Client: What surface of the target does this antibody Fv cover?

Consultant: A mostly helical patch near the end of the target sequence, where aromatic and charged side chains mix. The target is a Mut7-C RNAse domain-containing protein from Roseivirga, possibly just one domain. All structures and binding effects here are computed, not measured.

Client: Here is the target: MRCSSGKIQYDSQQLAEDALIDQHIYKGFAEHQGPQNVYECRDCGYWHMTSKNAERLPRLQEMIDSGEMRKKQQASQWERRF

And the starting design, numbered sequentially along each chain: VH: QVQLQQSGAELARPGASVKLSCKASGYSLFFGLFQWLKQRPGQGLEWIGAISPRTGKTKFTQKFKDKATLTADKSSTTAYMQLSSLASEDSAVYYCARQDLEDMRLMYWGQGTTLTVSS VL: QAVVTQESALTTSPGETVTLTCRSSTGAVTTSNYANWVQEKPDHLFTGLIGGTSNRNPGVPARFSGSLIGDKAALIITGAQTEDEAIYFCALMYDFYWVFGGGTKLTVL

Modelled complex:
Amino acid sequence: MRCSSGKIQYDSQQLAEDALIDQHIYKGFAEHQGPQNVYECRDCGYWHMTSKNAERLPRLQEMIDSGEMRKKQQASQWERRF
Amino acid sequence: QVQLQQSGAELARPGASVKLSCKASGYSLFFGLFQWLKQRPGQGLEWIGAISPRTGKTKFTQKFKDKATLTADKSSTTAYMQLSSLASEDSAVYYCARQDLEDMRLMYWGQGTTLTVSS
Amino acid sequence: QAVVTQESALTTSPGETVTLTCRSSTGAVTTSNYANWVQEKPDHLFTGLIGGTSNRNPGVPARFSGSLIGDKAALIITGAQTEDEAIYFCALMYDFYWVFGGGTKLTVL
Repeated sequence: MRCSSGKIQYDSQQLAEDALIDQHIYKGFAEHQGPQNVYECRDCGYWHMTSKNAERLPRLQEMIDSGEMRKKQQASQWERRF
Repeated sequence: QVQLQQSGAELARPGASVKLSCKASGYSLFFGLFQWLKQRPGQGLEWIGAISPRTGKTKFTQKFKDKATLTADKSSTTAYMQLSSLASEDSAVYYCARQDLEDMRLMYWGQGTTLTVSS
Repeated sequence: QAVVTQESALTTSPGETVTLTCRSSTGAVTTSNYANWVQEKPDHLFTGLIGGTSNRNPGVPARFSGSLIGDKAALIITGAQTEDEAIYFCALMYDFYWVFGGGTKLTVL
């Protein structure tokens, strides 16, 4: 589903955050690439991802700092070759 | 703690099909493959195939590519194996196992499902 | 088709160090085979011990270690215990396909 803004609509904060993390893992984004956080849209009432003027989602930052994001990106690359 | 719970024992006649299940609890669908194995009485383990629940991709040994069909339901973290055209040689205990994608460890194993094929 | 070969049986005593080996018919075992060691206890209870050659699964006692020794993968049990009496399977990955060995019956007397 898409908002009138053209953005994908997520039913909850948790769903939007999970999708953001999955996108980072699957797309292999470098630290400052891709969406950085989620927000609740005042216009449609659903949740969206954003890459603009956002503090990084704490869960994303924790995964980057611990090295977990890099490990999961490498695992995703292996899985794609499967 | 991750656990794999397999479906109960099956009794089938030759020529029938059965669908076995393997439910993972406490584990993210984003990471891991379901593996399926066969153990006949008094014998070792034989690898059947694997499925990625995230992508739906599968691989099989040549022996099982026309015998087994693997599917997975991402929302319930359950994998399924359907065995078709059953014969007496299909009588065995069937295991699922979960492989990680970082170190390729076959970390978690189900308790097994006994299939008996008799006329 | 690759064949994975293990000792059929080994006997050890409590406190001893024992090494189980895993040989590939295709040549030397490498880290690209992601060697796995799996324990089978009665009654068909399977536990993954080690994968990716040397990486212990969570909860596996430190006395279990894995490595490559010469052309083989090895499971080393340092200070064997009576509860380690079991069948140990090796599995090697070839191009995304697993091949299991025949298993080693370890007796601890």

Would alanine in place of VH Met107 be predicted to disrupt binding?

Consultant: No, predicted binding looks undisturbed. Neither side chain at this CDR-H3 position holds a steady contact with the target, though VH Phe31 loses touch with target Ile25. The starting design remains the incumbent, the best so far.

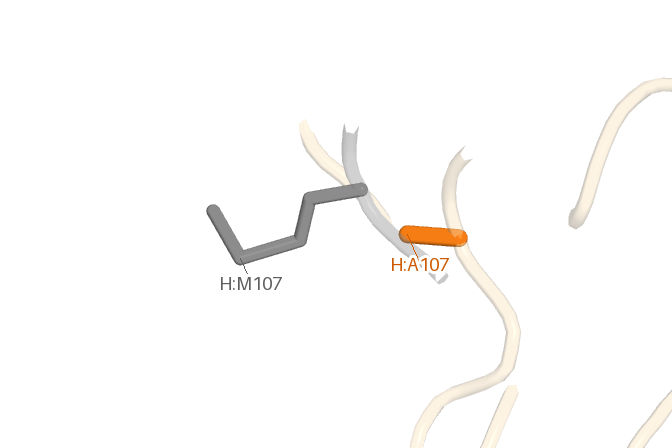
Alanine in place of VH Met107, with old side chains gray, new ones orange and target residues blue in the close-ups, though none is near enough to draw here. Only one of the repeated predictions is pictured each time, with dashes for its possible hydrogen bonds; the discussion ignores those that don't recur across predictions.

Client: Which way does binding move with aspartate in place of VH Ser52?

Consultant: Downward in the predictions, so the serine stays. From CDR-H2 it hydrogen-bonds to target Glu79 and rests against target Phe82. The variant has no reliable pose, but a negative charge beside Glu79 would plausibly be repelled.

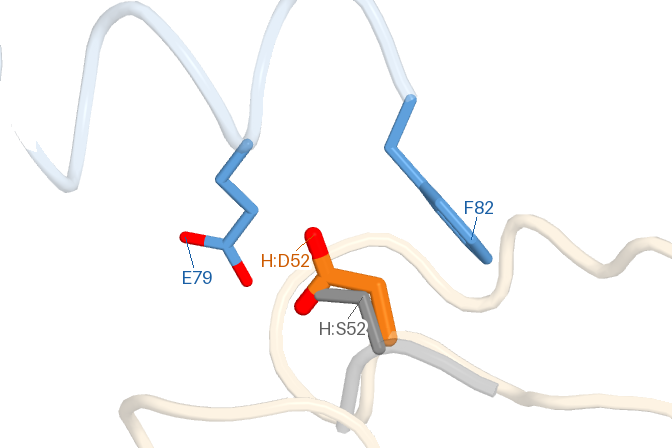
Aspartate in place of VH Ser52, overlaid on the incumbent's pose beside target Glu79 and Phe82.

Client: Does asparagine in place of VH Arg54 tighten or loosen binding?

Consultant: Seemingly neither, as modelled. This CDR-H2 arginine forms a salt bridge with target Glu79 and leans on target Tyr26. Asparagine gives up both but hydrogen-bonds to Glu79, which may compensate. The incumbent stands.

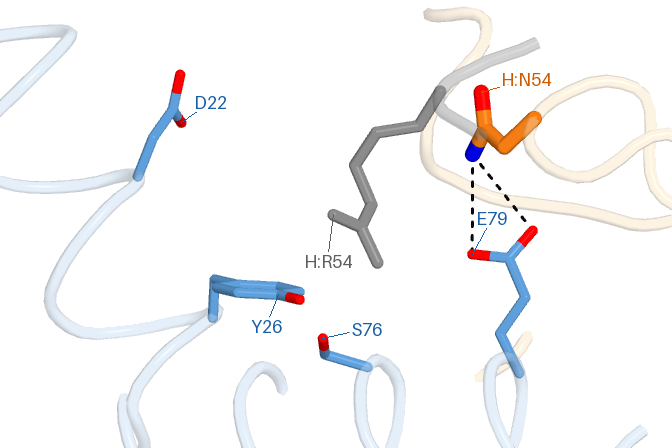
Asparagine in place of VH Arg54, with target Asp22, Tyr26, Ser76 and Glu79.

Client: Would asparagine in place of VH Ser52, with alanine in place of VH Met104, disrupt binding?

Consultant: Yes, predicted binding suffers, and the pair is dropped. The serine's partners are target Glu79 and Phe82, while the methionine, in CDR-H3, lies against target Trp78. With no dependable pose, this variant alone cannot show which mutation is responsible.

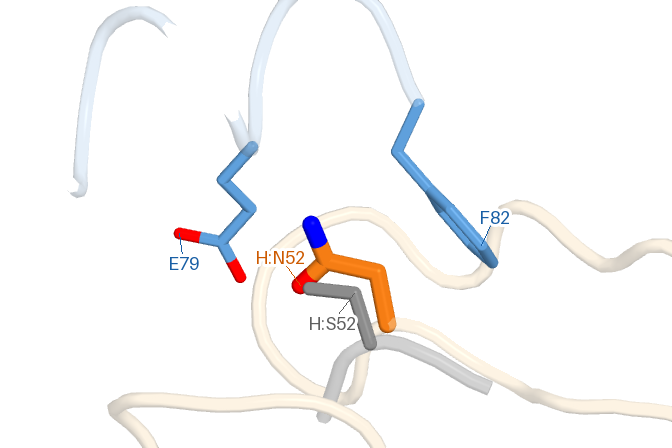
Asparagine in place of VH Ser52, overlaid on the incumbent's pose near target Glu79 and Phe82.

Client: Is there any shift with serine in place of VH Thr55?

Consultant: None is predicted, and the threonine stays. It only grazes target Glu79 from CDR-H2, and serine makes no lasting contact. VH Phe31 slips off target Ile25 and VH Ser52 packs less against Glu79, at no apparent cost.

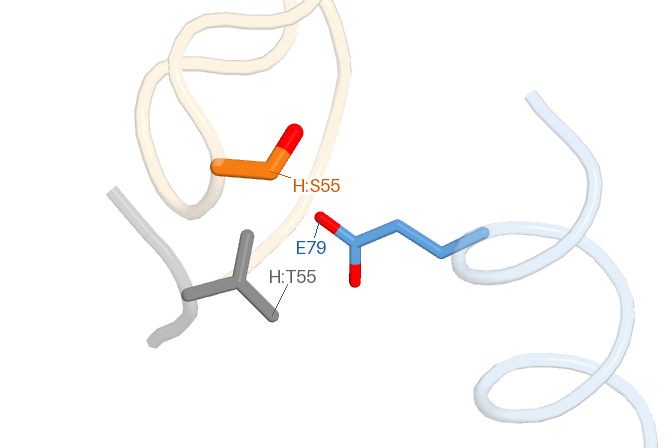
Serine in place of VH Thr55, near target Glu79.

Client: Is binding tighter or looser with only asparagine in place of VH Ser52?

Consultant: Tighter, by the look of the model, making this the incumbent. Asparagine keeps the hydrogen bond to target Glu79 and the contact with target Phe82, without aspartate's charge. Some packing is lost elsewhere, but salt bridges appear from VH Glu102 to target Lys72 and VH Asp103 to target Lys71, perhaps explaining the gain. This also points to losing VH Met104 as the earlier pair's problem.

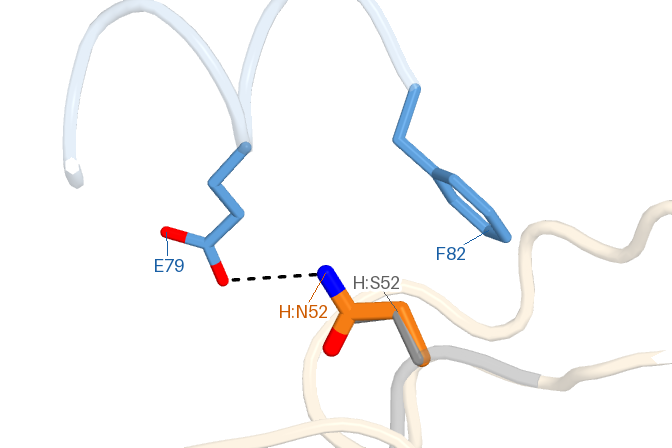
Asparagine in place of VH Ser52, with the old binder overlaid on the new pose beside target Glu79 and Phe82.

Client: Would alanine in place of VH Leu101, plus phenylalanine in place of VH Asp103, disrupt binding?

Consultant: Yes, severely in the prediction, so neither is kept. Both lie in CDR-H3. Alanine touches target Ala75 and Glu79 but loses leucine's contact with target Trp78, and phenylalanine forfeits the salt bridge to target Lys71. The pose shifts, and new backbone hydrogen bonds involving Glu79 apparently fail to compensate. Either mutation could be responsible.

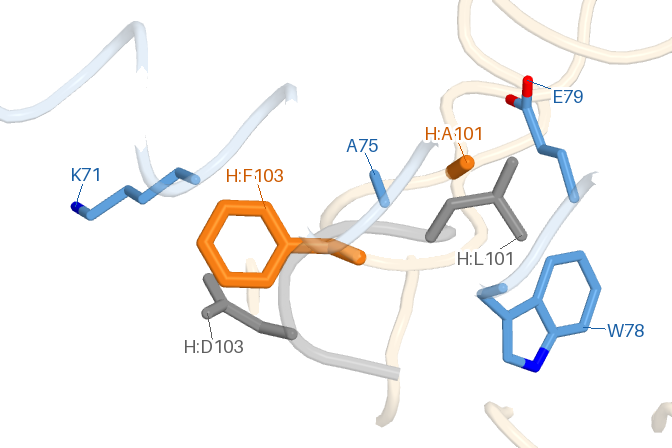
Alanine in place of VH Leu101 and phenylalanine in place of VH Asp103, with target Lys71, Ala75, Trp78 and Glu79.

Client: Which direction does binding take with threonine in place of VH Phe30 and valine in place of VH Gly32?

Consultant: Upward: predicted binding improves, and both join the incumbent. Neither CDR-H1 position steadily touches the target before or after. Between them, however, VH Phe31 gains contacts with target Ile25, Ala75 and Ser76. The pair may seat that ring better, though their contributions cannot be separated.

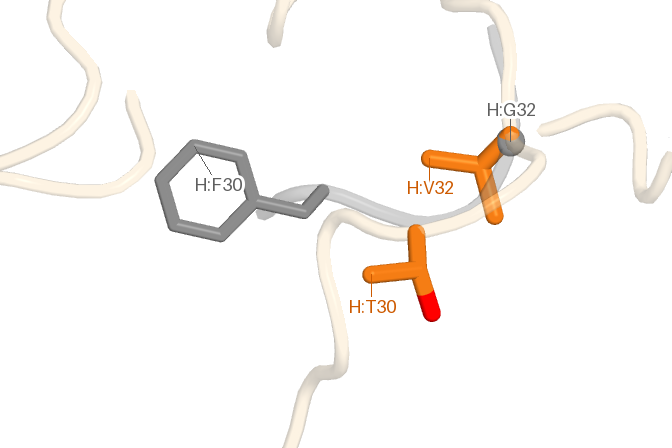
Threonine in place of VH Phe30 and valine in place of VH Gly32, with the old binder overlaid on the new pose and no target residue near enough to draw.

Client: Does valine in place of VL Asn57 tighten or loosen binding?

Consultant: It tightens computed binding and is carried forward. Neither residue at this CDR-L2 position has a stable target contact, so the contacts leave the gain unexplained.

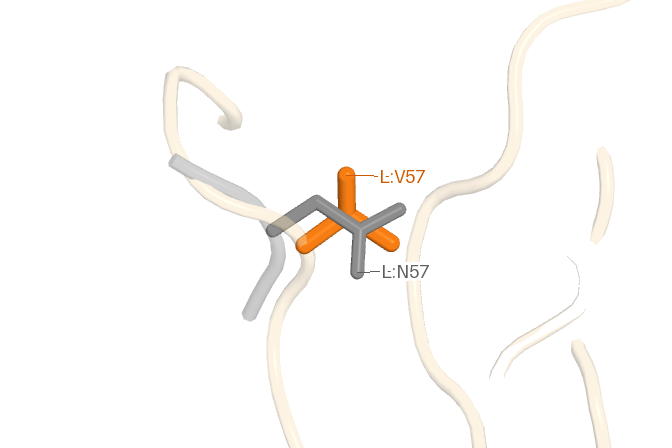
Valine in place of VL Asn57, with no target residue within drawing range.

Client: Would arginine in place of VH Lys59 disrupt binding?

Consultant: No, modelled binding holds level, and the lysine stays. Both lie against target Phe82 from CDR-H2. Arginine adds hydrogen bonds to the backbone of target Arg81 and Phe82, without evident benefit.

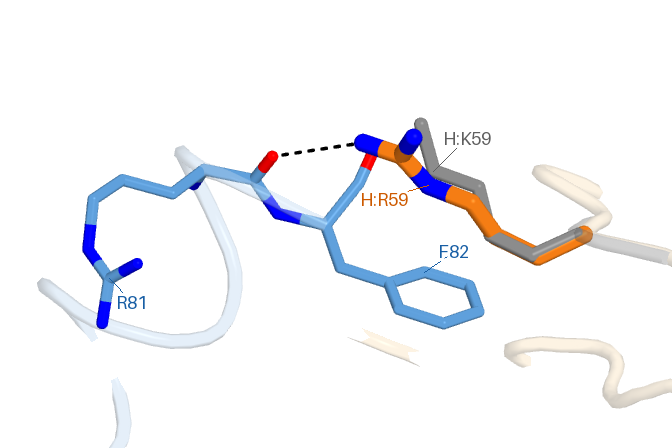
Arginine in place of VH Lys59, with target Arg81 and Phe82.

Client: Where does binding go with valine in place of VH Lys57 and proline in place of VH Asp103?

Consultant: Downward, as predicted by the model, so the incumbent holds. Valine, in CDR-H2, still touches target Phe82 but loses lysine's hydrogen bond to its backbone. Proline abandons target Lys71, and the salt bridge from VH Glu102 to target Lys72 also goes. Those polar losses probably outweigh some new packing elsewhere, though neither mutation is isolated.

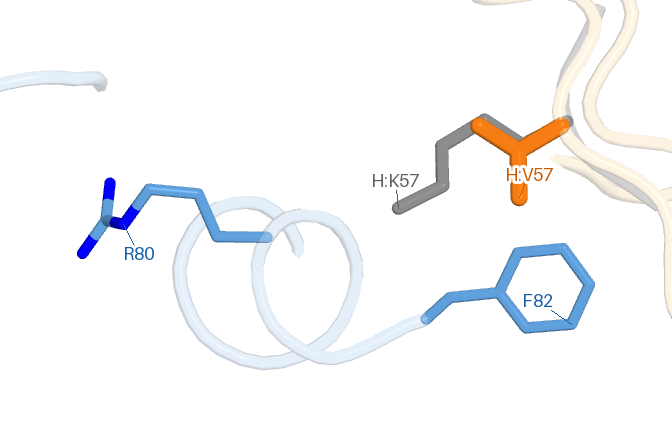
Valine in place of VH Lys57, with target Arg80 and Phe82.

Client: Is binding tightened or loosened by glutamine in place of VL Phe96?

Consultant: Neither, the prediction suggests, and phenylalanine remains. This CDR-L3 ring nestles against target Trp78, Arg81 and Phe82. Glutamine keeps those contacts and hydrogen-bonds to the backbone of Trp78 and Phe82, so an aromatic ring seems optional here.

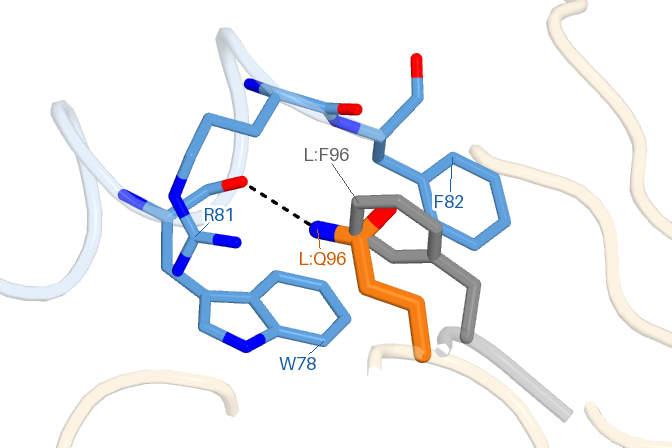
Glutamine in place of VL Phe96, with target Trp78, Arg81 and Phe82.

Client: Would proline in place of VH Leu101, with tyrosine in place of VL Phe96, disrupt binding?

Consultant: Yes, predicted binding falls sharply, no trustworthy pose emerges, and both are discarded. The leucine spans target Ala75, Trp78 and Glu79, and the phenylalanine also meets Trp78. Proline might distort CDR-H3, or tyrosine's hydroxyl might crowd the interface.

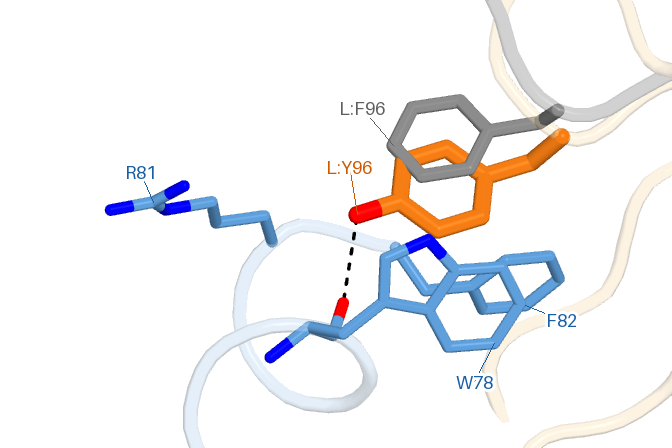
Tyrosine in place of VL Phe96, with target Trp78, Arg81 and Phe82.

Client: How does binding move with tyrosine in place of VH Lys59 and serine in place of VH Glu102?

Consultant: Steeply downward in the prediction, leaving the incumbent unchanged. The lysine adjoins target Phe82, while the CDR-H3 glutamate touches target Lys71 and pairs with target Lys72. Losing that charge pair or adding a bulky ring could hurt, but without a credible pose both remain guesses.

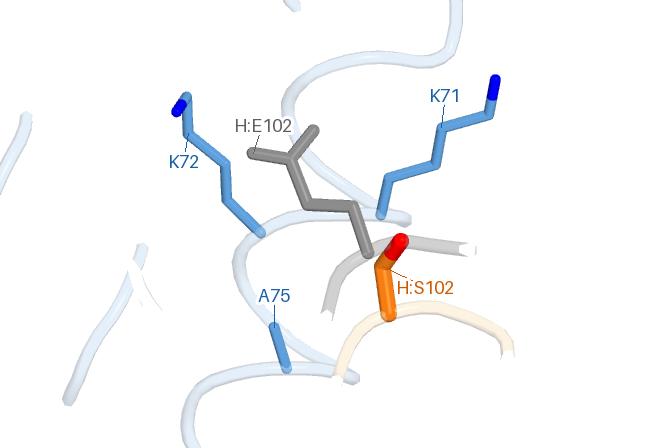
Serine in place of VH Glu102, with target Lys71, Lys72 and Ala75.

Client: Does glutamate in place of VH Phe31 tighten or loosen binding?

Consultant: It loosens modelled binding and is not kept. The CDR-H1 ring covers target Ile25, Lys72, Ala75, Ser76 and Glu79. Glutamate holds none of them, and VH Leu101 and Glu102 each lose a contact too. A carboxylate probably suits this partly nonpolar patch poorly, especially near Glu79.

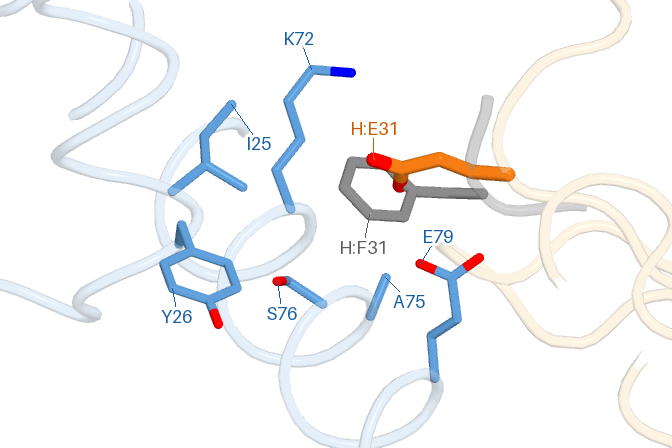
Glutamate in place of VH Phe31, with target Ile25, Tyr26, Lys72, Ala75, Ser76 and Glu79.

Client: Which design comes out best overall?

Consultant: The one carrying VH Thr30, Val32 and Asn52 with VL Val57. Its predicted binding is far better than the starting design's, with moderate confidence in the interface.

Its sequence is: VH: QVQLQQSGAELARPGASVKLSCKASGYSLTFVLFQWLKQRPGQGLEWIGAINPRTGKTKFTQKFKDKATLTADKSSTTAYMQLSSLASEDSAVYYCARQDLEDMRLMYWGQGTTLTVSS VL: QAVVTQESALTTSPGETVTLTCRSSTGAVTTSNYANWVQEKPDHLFTGLIGGTSNRVPGVPARFSGSLIGDKAALIITGAQTEDEAIYFCALMYDFYWVFGGGTKLTVL

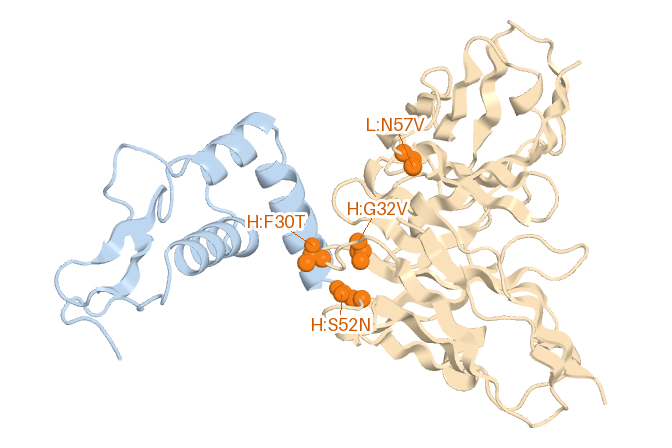
The final complex, with the target pale blue, the binder pale orange and side chains that differ from the start as orange spheres.

Client: What does this target want from a binder?

Consultant: The predictions favor nonpolar cover for target Trp78 and Phe82, including VH Leu33, Leu101 and Met104, and a large hydrophobic side chain at VH 31 against target Ile25 and Ala75. They favor neutral or positive hydrogen-bond donors at VH 52 and 54 for target Glu79, and acidic residues at VH 102 and 103 for target Lys72 and Lys71. Beside target Phe82, VH 59 accepts lysine or arginine, and VL 96 phenylalanine or glutamine.

They disfavor negative charge at VH 31 or 52. They also argue against replacing VH Lys57 or the CDR-H3 residues from 101 to 104, although that evidence comes from paired mutations.